The target is the YTH domain of the 30-kDa cleavage and polyadenylation specificity factor 30 from Arabidopsis thaliana.

Target sequence: NRYFVVKSNNRENFELSVQQGVWATQRSNEAKLNEAFDSVENVILIFSVNRTRHFQGCAKMTSRIGGYIGGGNWKHEHGTAQYGRNFSVKWLKLCELSFHKTRNLRNPYNENLPVKISRDCQELEPSVGEQLASLL

Starting nanobody binder, numbered sequentially along the chain: EVQLVESGGGVVQPGGSLRLSCAASGFTSSSYWDYWYRQAAGIERELIATITMSGSIDYVDSVKGRFTISRDNSENTMYLQMNSLRAEDTGLYYCARLADGDEIGLYWGQGTLVTVSS

Co-folded model of the target and the binder:
Amino acid sequence: NRYFVVKSNNRENFELSVQQGVWATQRSNEAKLNEAFDSVENVILIFSVNRTRHFQGCAKMTSRIGGYIGGGNWKHEHGTAQYGRNFSVKWLKLCELSFHKTRNLRNPYNENLPVKISRDCQELEPSVGEQLASLL
Amino acid sequence: EVQLVESGGGVVQPGGSLRLSCAASGFTSSSYWDYWYRQAAGIERELIATITMSGSIDYVDSVKGRFTISRDNSENTMYLQMNSLRAEDTGLYYCARLADGDEIGLYWGQGTLVTVSS
């Protein structure tokens, strides 16, 4: 498995993703997610809605990014980058996991910073990703 | 089969009150967010109140101080107490649940109509 922290700009987009089974990230993140999708059986996206200081769950990436997939009438927040193309996901878990409960998990792929300090689509080292997912 | 069923809508004069209920059945998990939305004619559906898994509550500004969301987990029922109703509160009110469990998803009721008119 490979694990990524994914950030939603708002609660509405997170809810829409759960409702429709789709997601979209910035175009600049698409290549690394596609590389991961091609390399392992399971790419797991661990979601946090910005400003909540919680993780809200995880989904499995179920398609490559690059084709047309409908849905995802995403709400755009002022000052944020435009969304790229939709891809399909299967939601695996919903939760309210406080960043405080993750304070001892540090990501070697991000200078050993705590997992709560992650930019959108930050990859987690696999053992750290597995531990964070187990807390959900 | 999961189901949300709203009740309590009706016709009321400005300044009046209504209490909406949302009965939930068939959900296999106790982990969920509950919501009230409303939709006036010609307008997109608007989120108006949220109660989280942990019980934290939030409202859209236009209803703060007038509407109160609550949840009785033992009865599997959510409520919306609506006071000081205004003509602009007229619309179809939906409950919704974002639920963990065997079938993760966002589930909707059928809606209950609230009409505020003199």

All structures and effects on binding here are computed predictions rather than measurements.

## Trial 1: D100F

If D100F goes into the binder, is the complex more or less stable? Far less stable, by prediction. In the starting design, Asp100 of the binder's CDR3 loop forms a salt bridge with target Lys93 and a hydrogen bond to the backbone of target Leu94. A phenylalanine side chain can do neither, which may be why no reliable binding pose emerges. The starting design stays.

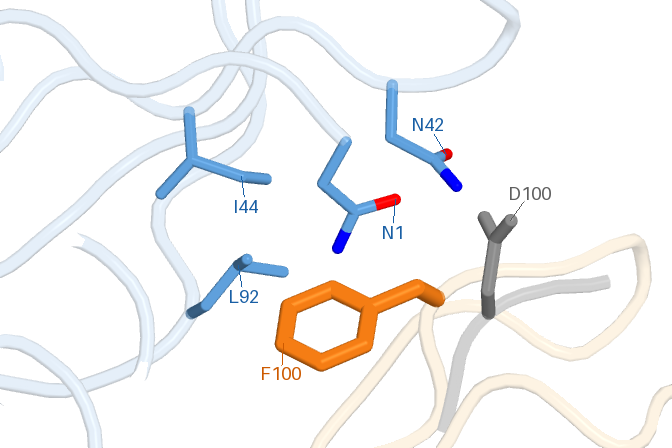
D100F near target Asn42, Ile44 and Leu92, with the old binder laid onto the new pose (old side chain gray, new one orange, target residues blue). Only one of the repeated predictions is pictured each time, with dashes for its possible hydrogen bonds; the description keeps to bonds found in a majority of the models.

## Trial 2: M53I+D100Q+I104V

Is M53I+D100Q+I104V a good or bad idea for binding? A bad one: predicted binding drops steeply. The binder's Met53, in CDR2, lies against target Leu94, Cys95 and Glu96, while its Ile104, in CDR3, covers the target strand from Trp91 to Leu94. Both are reshaped just as the charge at binder position 100 disappears. The resulting pose is too uncertain to assign blame, and nothing is kept.

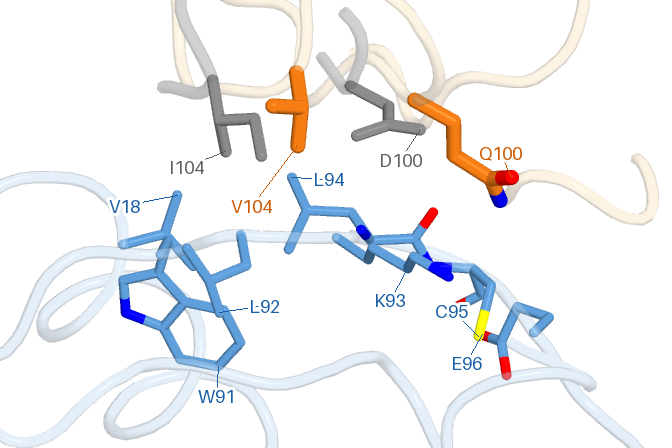
I104V and D100Q with target Val18 and Trp91 through Glu96.

## Trial 3: S31K+W33Y+L106M

Does S31K+W33Y+L106M leave binding unaffected? No, it is predicted to rise slightly. In CDR1, Ser31 has no steady contact, whereas Lys31 hydrogen-bonds to the backbone of target Leu94, despite nearing the like charge of target Lys93. Binder Trp33 rests on target Phe14 and Leu94 through Glu96; tyrosine exchanges that packing for a hydrogen bond to the target's Cys95 backbone.

In CDR3, Met106 retains leucine's contact with target Gln19 and also reaches Glu15 on the same helix. Any of these could supply the gain, and all three carry forward in the best design so far.

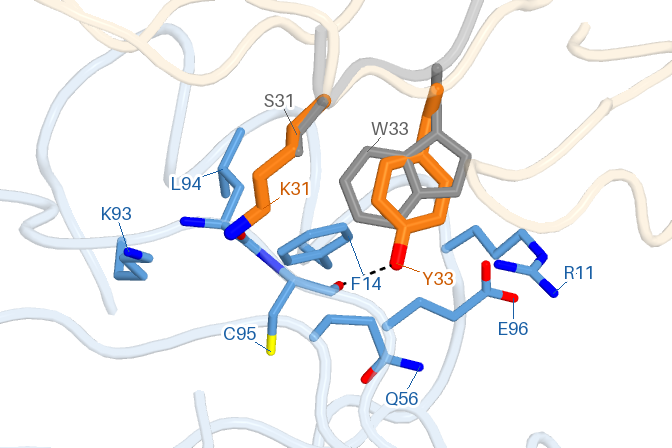
W33Y and S31K with target Phe14 and Lys93 through Glu96.

## Trial 4: M53I+D100Q+I104V

On this updated binder, does M53I+D100Q+I104V make the complex more or less stable? Much less stable in the model, so it is set aside. Binder Met53, Asp100 and Ile104 all meet target Leu94, and altering them together may disturb the fit around it. The variant cannot be placed reliably enough to check.

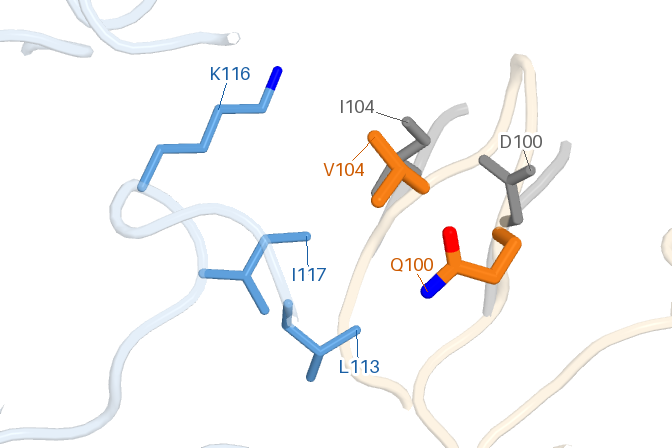
I104V and D100Q near target Leu113, Lys116 and Ile117, with the old binder overlaid on the new pose.

## Trial 5: I57L+D100E+G105K

How about I57L+D100E+G105K: good or bad for binding? Neither, really; predicted binding holds steady. Binder Glu100 keeps aspartate's hydrogen bond to the target's Leu94 backbone, suggesting room for a longer polar side chain. Binder position 57 still has no steady partner, and Lys105, like the glycine before it, only grazes target Val18. None is adopted.

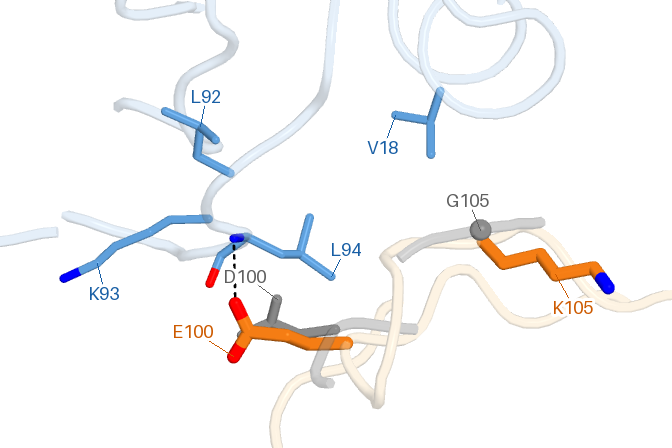
D100E and G105K with target Val18, Leu92, Lys93 and Leu94.

## Trial 6: D58E

Is it true that D58E leaves binding unaffected? Yes, essentially, according to the prediction. Asp58 in CDR2 hardly reaches target Arg11, while the longer glutamate forms a salt bridge with it. Meanwhile binder Lys31 loses its hydrogen bond and binder Ile104 leaves target Leu92, so gains and losses may cancel. The best design so far is unchanged.

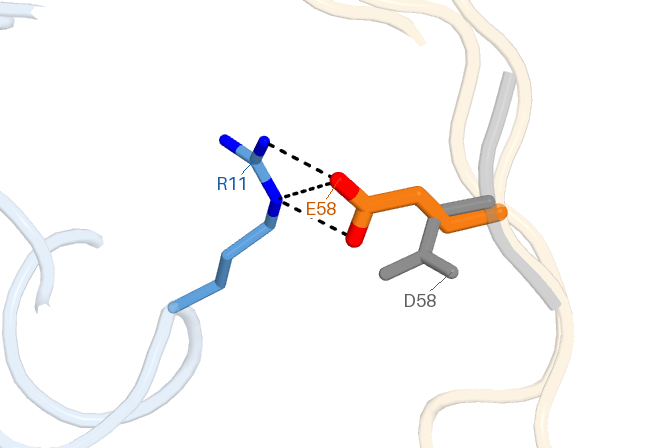
D58E with target Arg11.

## Trial 7: K31S

With K31S, is the complex more or less stable? Less stable, as computed. The binder's short Ser31 only brushes target Leu94, where lysine bonds to the backbone. Binder Tyr37 also loses its hydrogen bond to target Glu15, and binder Met53 its contact with target Leu94. Lysine's reach appears to outweigh any repulsion from target Lys93, and it stays.

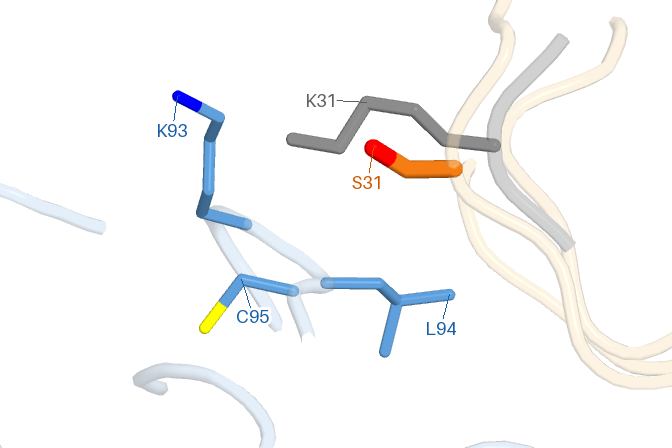
K31S with target Lys93, Leu94 and Cys95.

## Trial 8: G101V

Is G101V a good or bad idea? Neither: modelled binding is about the same, and glycine remains. Neither residue at this CDR3 position makes steady contact with the target. Binder Lys31 loses its backbone hydrogen bond here at no evident cost, so that bond alone may not explain lysine's value.

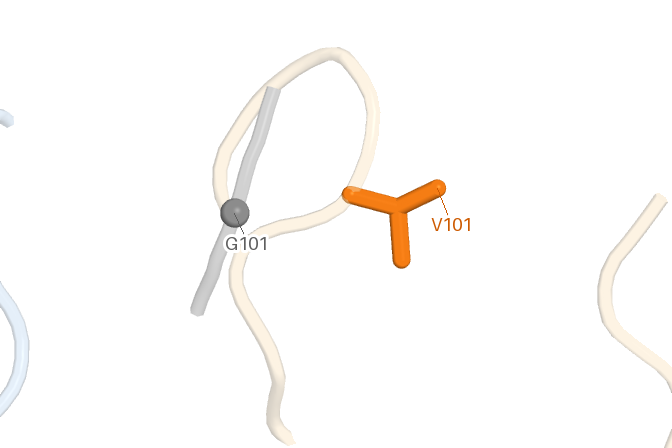
G101V, with no target residue close enough to be drawn.

## Trial 9: Y33W+G105K+M106I

Would Y33W+G105K+M106I leave binding as it is? No, predicted binding falls sharply, with no dependable pose, and the set is dropped. Tryptophan removes the hydroxyl of binder Tyr33, the likely link to the target's Cys95 backbone. Isoleucine at binder position 106 is shorter and more branched than methionine, and may fit poorly against target Glu15 and Gln19. The effects cannot be separated from each other or from G105K.

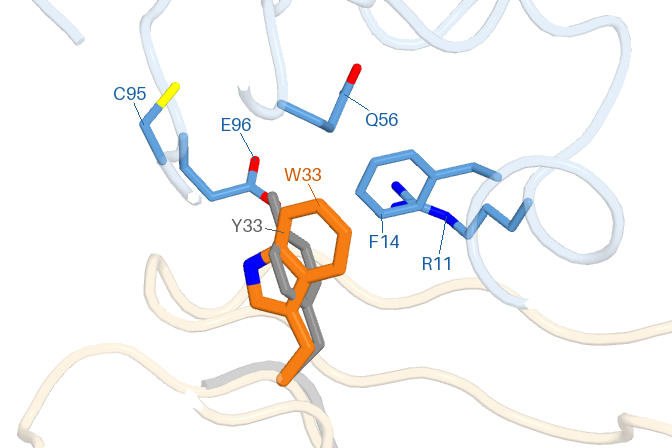
Y33W with target Phe14, Gln56, Cys95 and Glu96.

## Trial 10: I57L+D100E+M106I

Does I57L+D100E+M106I give a more or less stable complex? A far less stable one is predicted, and the set is discarded. The binder, whose Met106 lay along target Glu15 and Gln19, no longer finds a convincing placement. I57L and D100E are tolerated alongside G105K in trial 5, so suspicion falls on M106I, shared with trial 9, although it has not been tested alone.

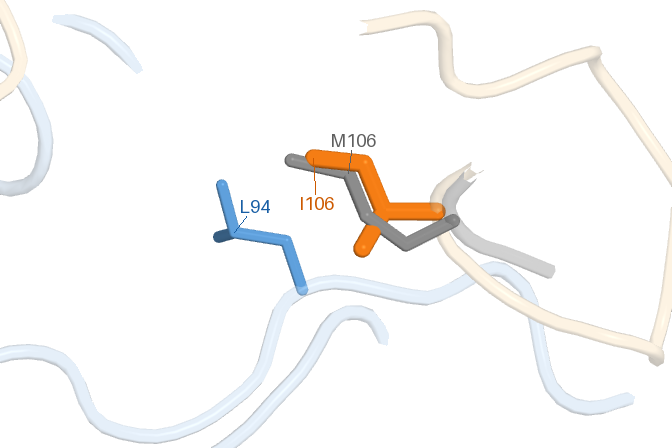
M106I near target Leu94, with the old binder superimposed on the new pose.

## Trial 11: K31F

Is K31F good or bad for binding? Bad; predicted affinity drops. Binder Phe31 lies against target Leu94 and Cys95, but its ring cannot replace lysine's hydrogen bond. Binder Tyr33 switches its bond from the target's Cys95 backbone to Glu96, and binder Tyr37 releases target Glu15. Serine causes that last loss too, suggesting that lysine helps seat the wider interface. Lys31 is retained.

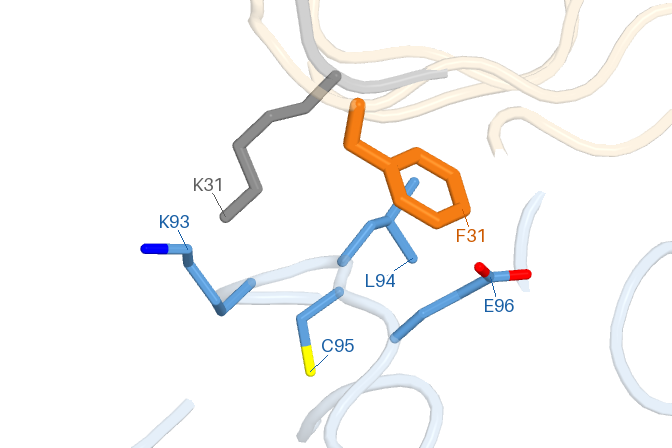
K31F with target Lys93 through Glu96.

## Trial 12: Y33F+I57L+D100E

Is binding indifferent to Y33F+I57L+D100E? No, it is expected to weaken. Lacking a hydroxyl, binder Phe33 gives up the bond to the target's Cys95 backbone and settles against target Phe14 and Gln56. Binder Glu100 makes no steady contact, and binder Lys31 and Tyr37 lose their hydrogen bonds. Comparison with trial 5 makes the missing hydroxyl the likeliest cause, without proving it. Nothing carries forward.

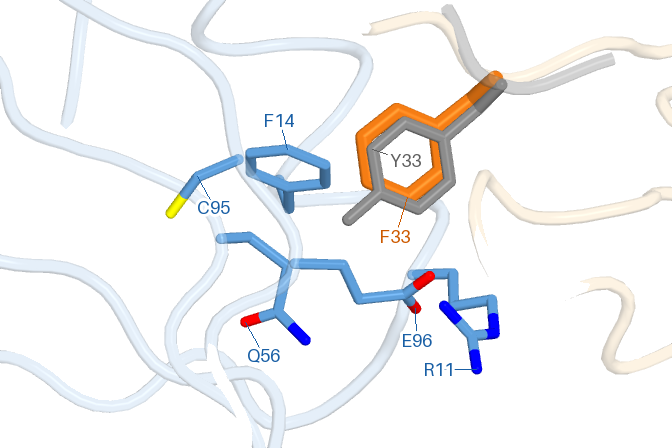
Y33F with target Phe14, Gln56 and Cys95.

## Trial 13: T50E

If T50E goes in, is the complex more or less stable? Far less stable, the prediction says. Thr50 in CDR2 touches target Arg11, so glutamate might seem a natural partner, yet no trustworthy pose results. Perhaps the space suits a small residue and cannot hold a longer, charged one. Threonine stays.

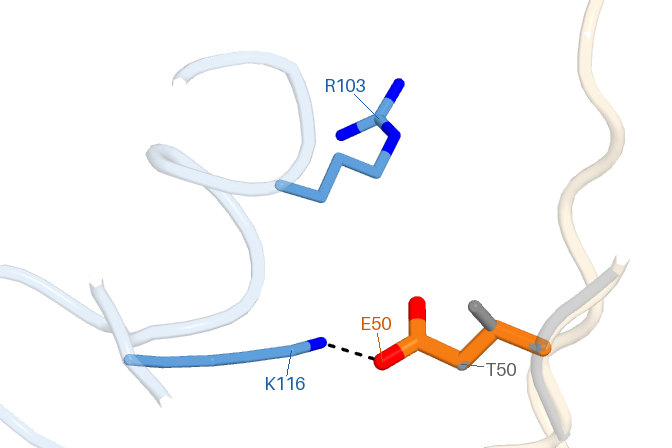
T50E near target Arg103 and Lys116, with the old binder laid onto the new pose.

## Trial 14: D58E+I104V+G105K

And D58E+I104V+G105K: good idea or bad? Good; predicted affinity rises. Binder Glu58 forms the salt bridge to target Arg11 that aspartate lacks. Binder Val104 stays on target Trp91, Lys93 and Leu94 while trading Leu92 for Val18, which binder Lys105 merely skims.

D58E alone makes little difference in trial 6, so the gain seems to need at least one of its companions. All three join the best design so far.

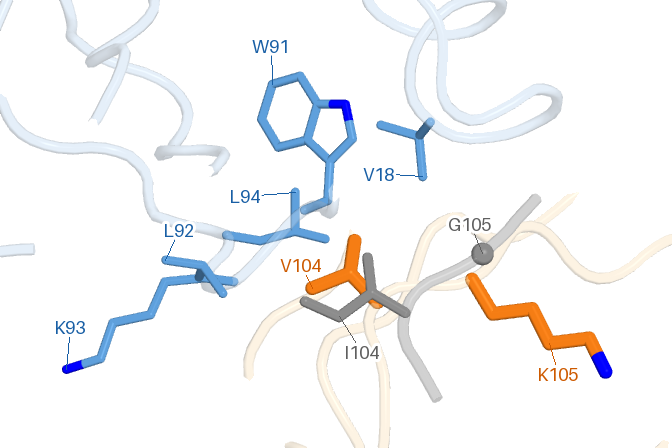
I104V and G105K with target Val18 and Trp91 through Leu94.

## Trial 15: M53I+I57L+D100Q

Does M53I+I57L+D100Q leave binding unaffected? Yes, essentially, in the model, and it is not adopted. Binder Ile53 preserves methionine's packing and backbone hydrogen bond to target Glu96, while binder Leu57 has no steady contact. Binder Gln100 bonds to the backbone of target Leu92 as well as Leu94, suggesting that hydrogen bonding matters more here than charge.

This variant contains all the substitutions that fare so poorly in trials 2 and 4. Their effect evidently depends on the rest of the binder.

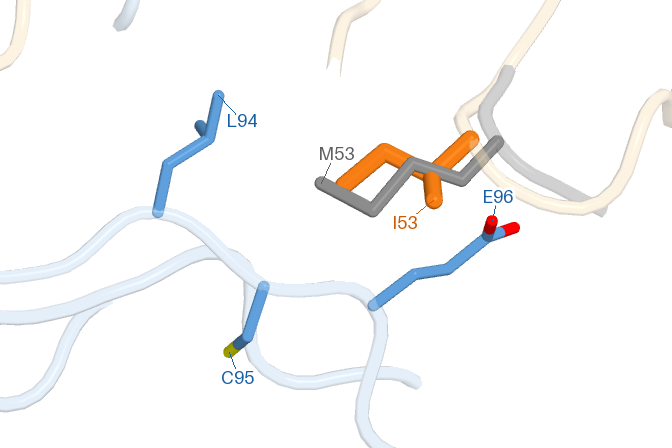
M53I with target Leu94, Cys95 and Glu96.

## Trial 16: V104P

Would V104P make the complex more or less stable? More stable, by prediction. Binder Pro104 gives up valine's contact with target Val18 and regains target Leu92, covering the strand from Trp91 to Leu94. Isoleucine touches those same residues, so the contacts alone do not explain the gain. Proline's compact ring restricts the backbone and may hold CDR3 in a suitable shape. It enters the best design so far.

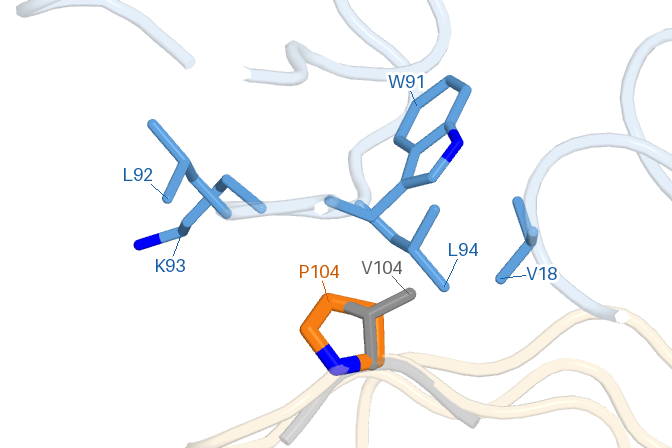
V104P with target Val18 and Trp91 through Leu94.

## Trial 17: P104F

Is P104F a good or bad move for binding? Bad, with a large predicted drop. Binder Phe104 touches everything proline does, plus target Val18, but binder Lys31 and Met53 both lose their hold on target Leu94. The bulky ring may shift the binder at the expense of the other loops. Proline stays.

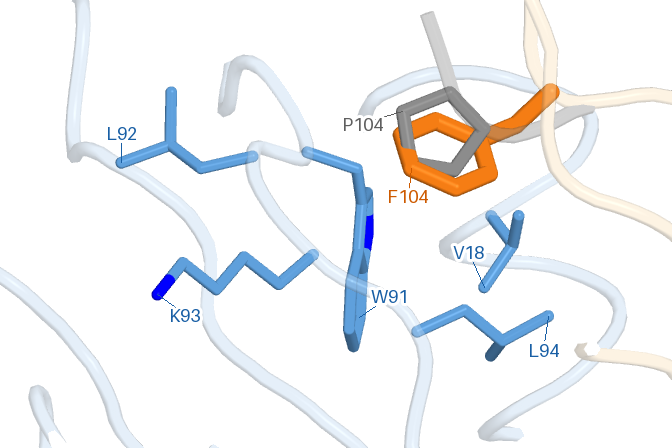
P104F with target Val18 and Trp91 through Leu94.

## Trial 18: Y33N+S54Y+M106T

Can Y33N+S54Y+M106T go in without affecting binding? No, computed binding falls a long way. Binder Asn33 bonds to target Glu96 instead of the Cys95 backbone. In CDR2, Tyr54 gives up serine's hydrogen bonds to target Glu96 and bonds to target His54. Binder Thr106 leaves target Gln19 to bond with Glu15.

Binder Tyr37 and Thr52 lose their hydrogen bonds too, so the new polar contacts seem a poor exchange for the old network. No single cause is isolated, and the set is rejected.

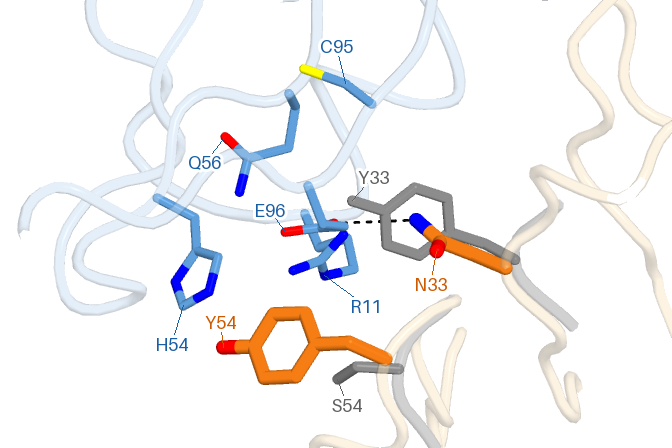
Y33N and S54Y with target His54, Cys95 and Glu96.

## Trial 19: M53F+E58D+P104I

With M53F+E58D+P104I, is the complex more or less stable? Much less stable, as modelled, so none is kept. The binder puts a rigid aromatic ring where Met53 meets target Leu94 through Glu96, shortens the side chain that reaches target Arg11, and loses its CDR3 proline. Each could hurt, but the pose is too uncertain to show which does.

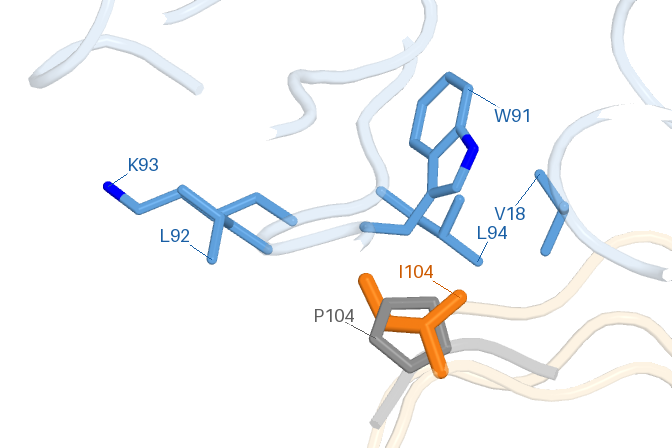
P104I with target Val18 and Trp91 through Leu94.

## What this target wants from a binder

The best design overall comes from trial 16. It carries S31K+W33Y+D58E+I104P+G105K+L106M relative to the start and is predicted to bind far better, with a confidently modelled interface.

Final sequence: EVQLVESGGGVVQPGGSLRLSCAASGFTSSKYYDYWYRQAAGIERELIATITMSGSIEYVDSVKGRFTISRDNSENTMYLQMNSLRAEDTGLYYCARLADGDEPKMYWGQGTLVTVSS

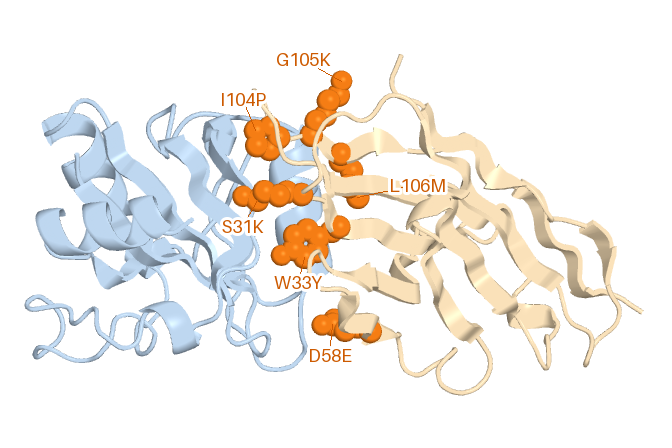
The whole final complex, with the target pale blue, the binder pale orange and side chains that differ from the start as orange spheres.

The predictions favor a binder that follows the target's Trp91 to Glu96 stretch and hydrogen-bonds to its backbone. On the binder, that means lysine at 31, tyrosine at 33 and a polar residue at 100, where glutamate or glutamine can replace aspartate in some backgrounds. Nonpolar packing comes from binder Met53, Leu98 and a compact residue at 104, preferably proline, while binder Thr52 and Ser54 bond to target Glu96.

Along the target's helix, the favored design pairs binder Glu58 with target Arg11, binder Tyr35 and Tyr37 with target Glu15, and the binder's flexible Met106 and framework Trp108 with target Gln19.

The predictions disfavor phenylalanine at binder positions 31, 100 and 104, serine at 31 and glutamate at 50. Replacing binder Tyr33, or putting isoleucine or threonine at 106, also looks risky, though that evidence comes only from combined substitutions. A new contact is best weighed against whatever it displaces elsewhere.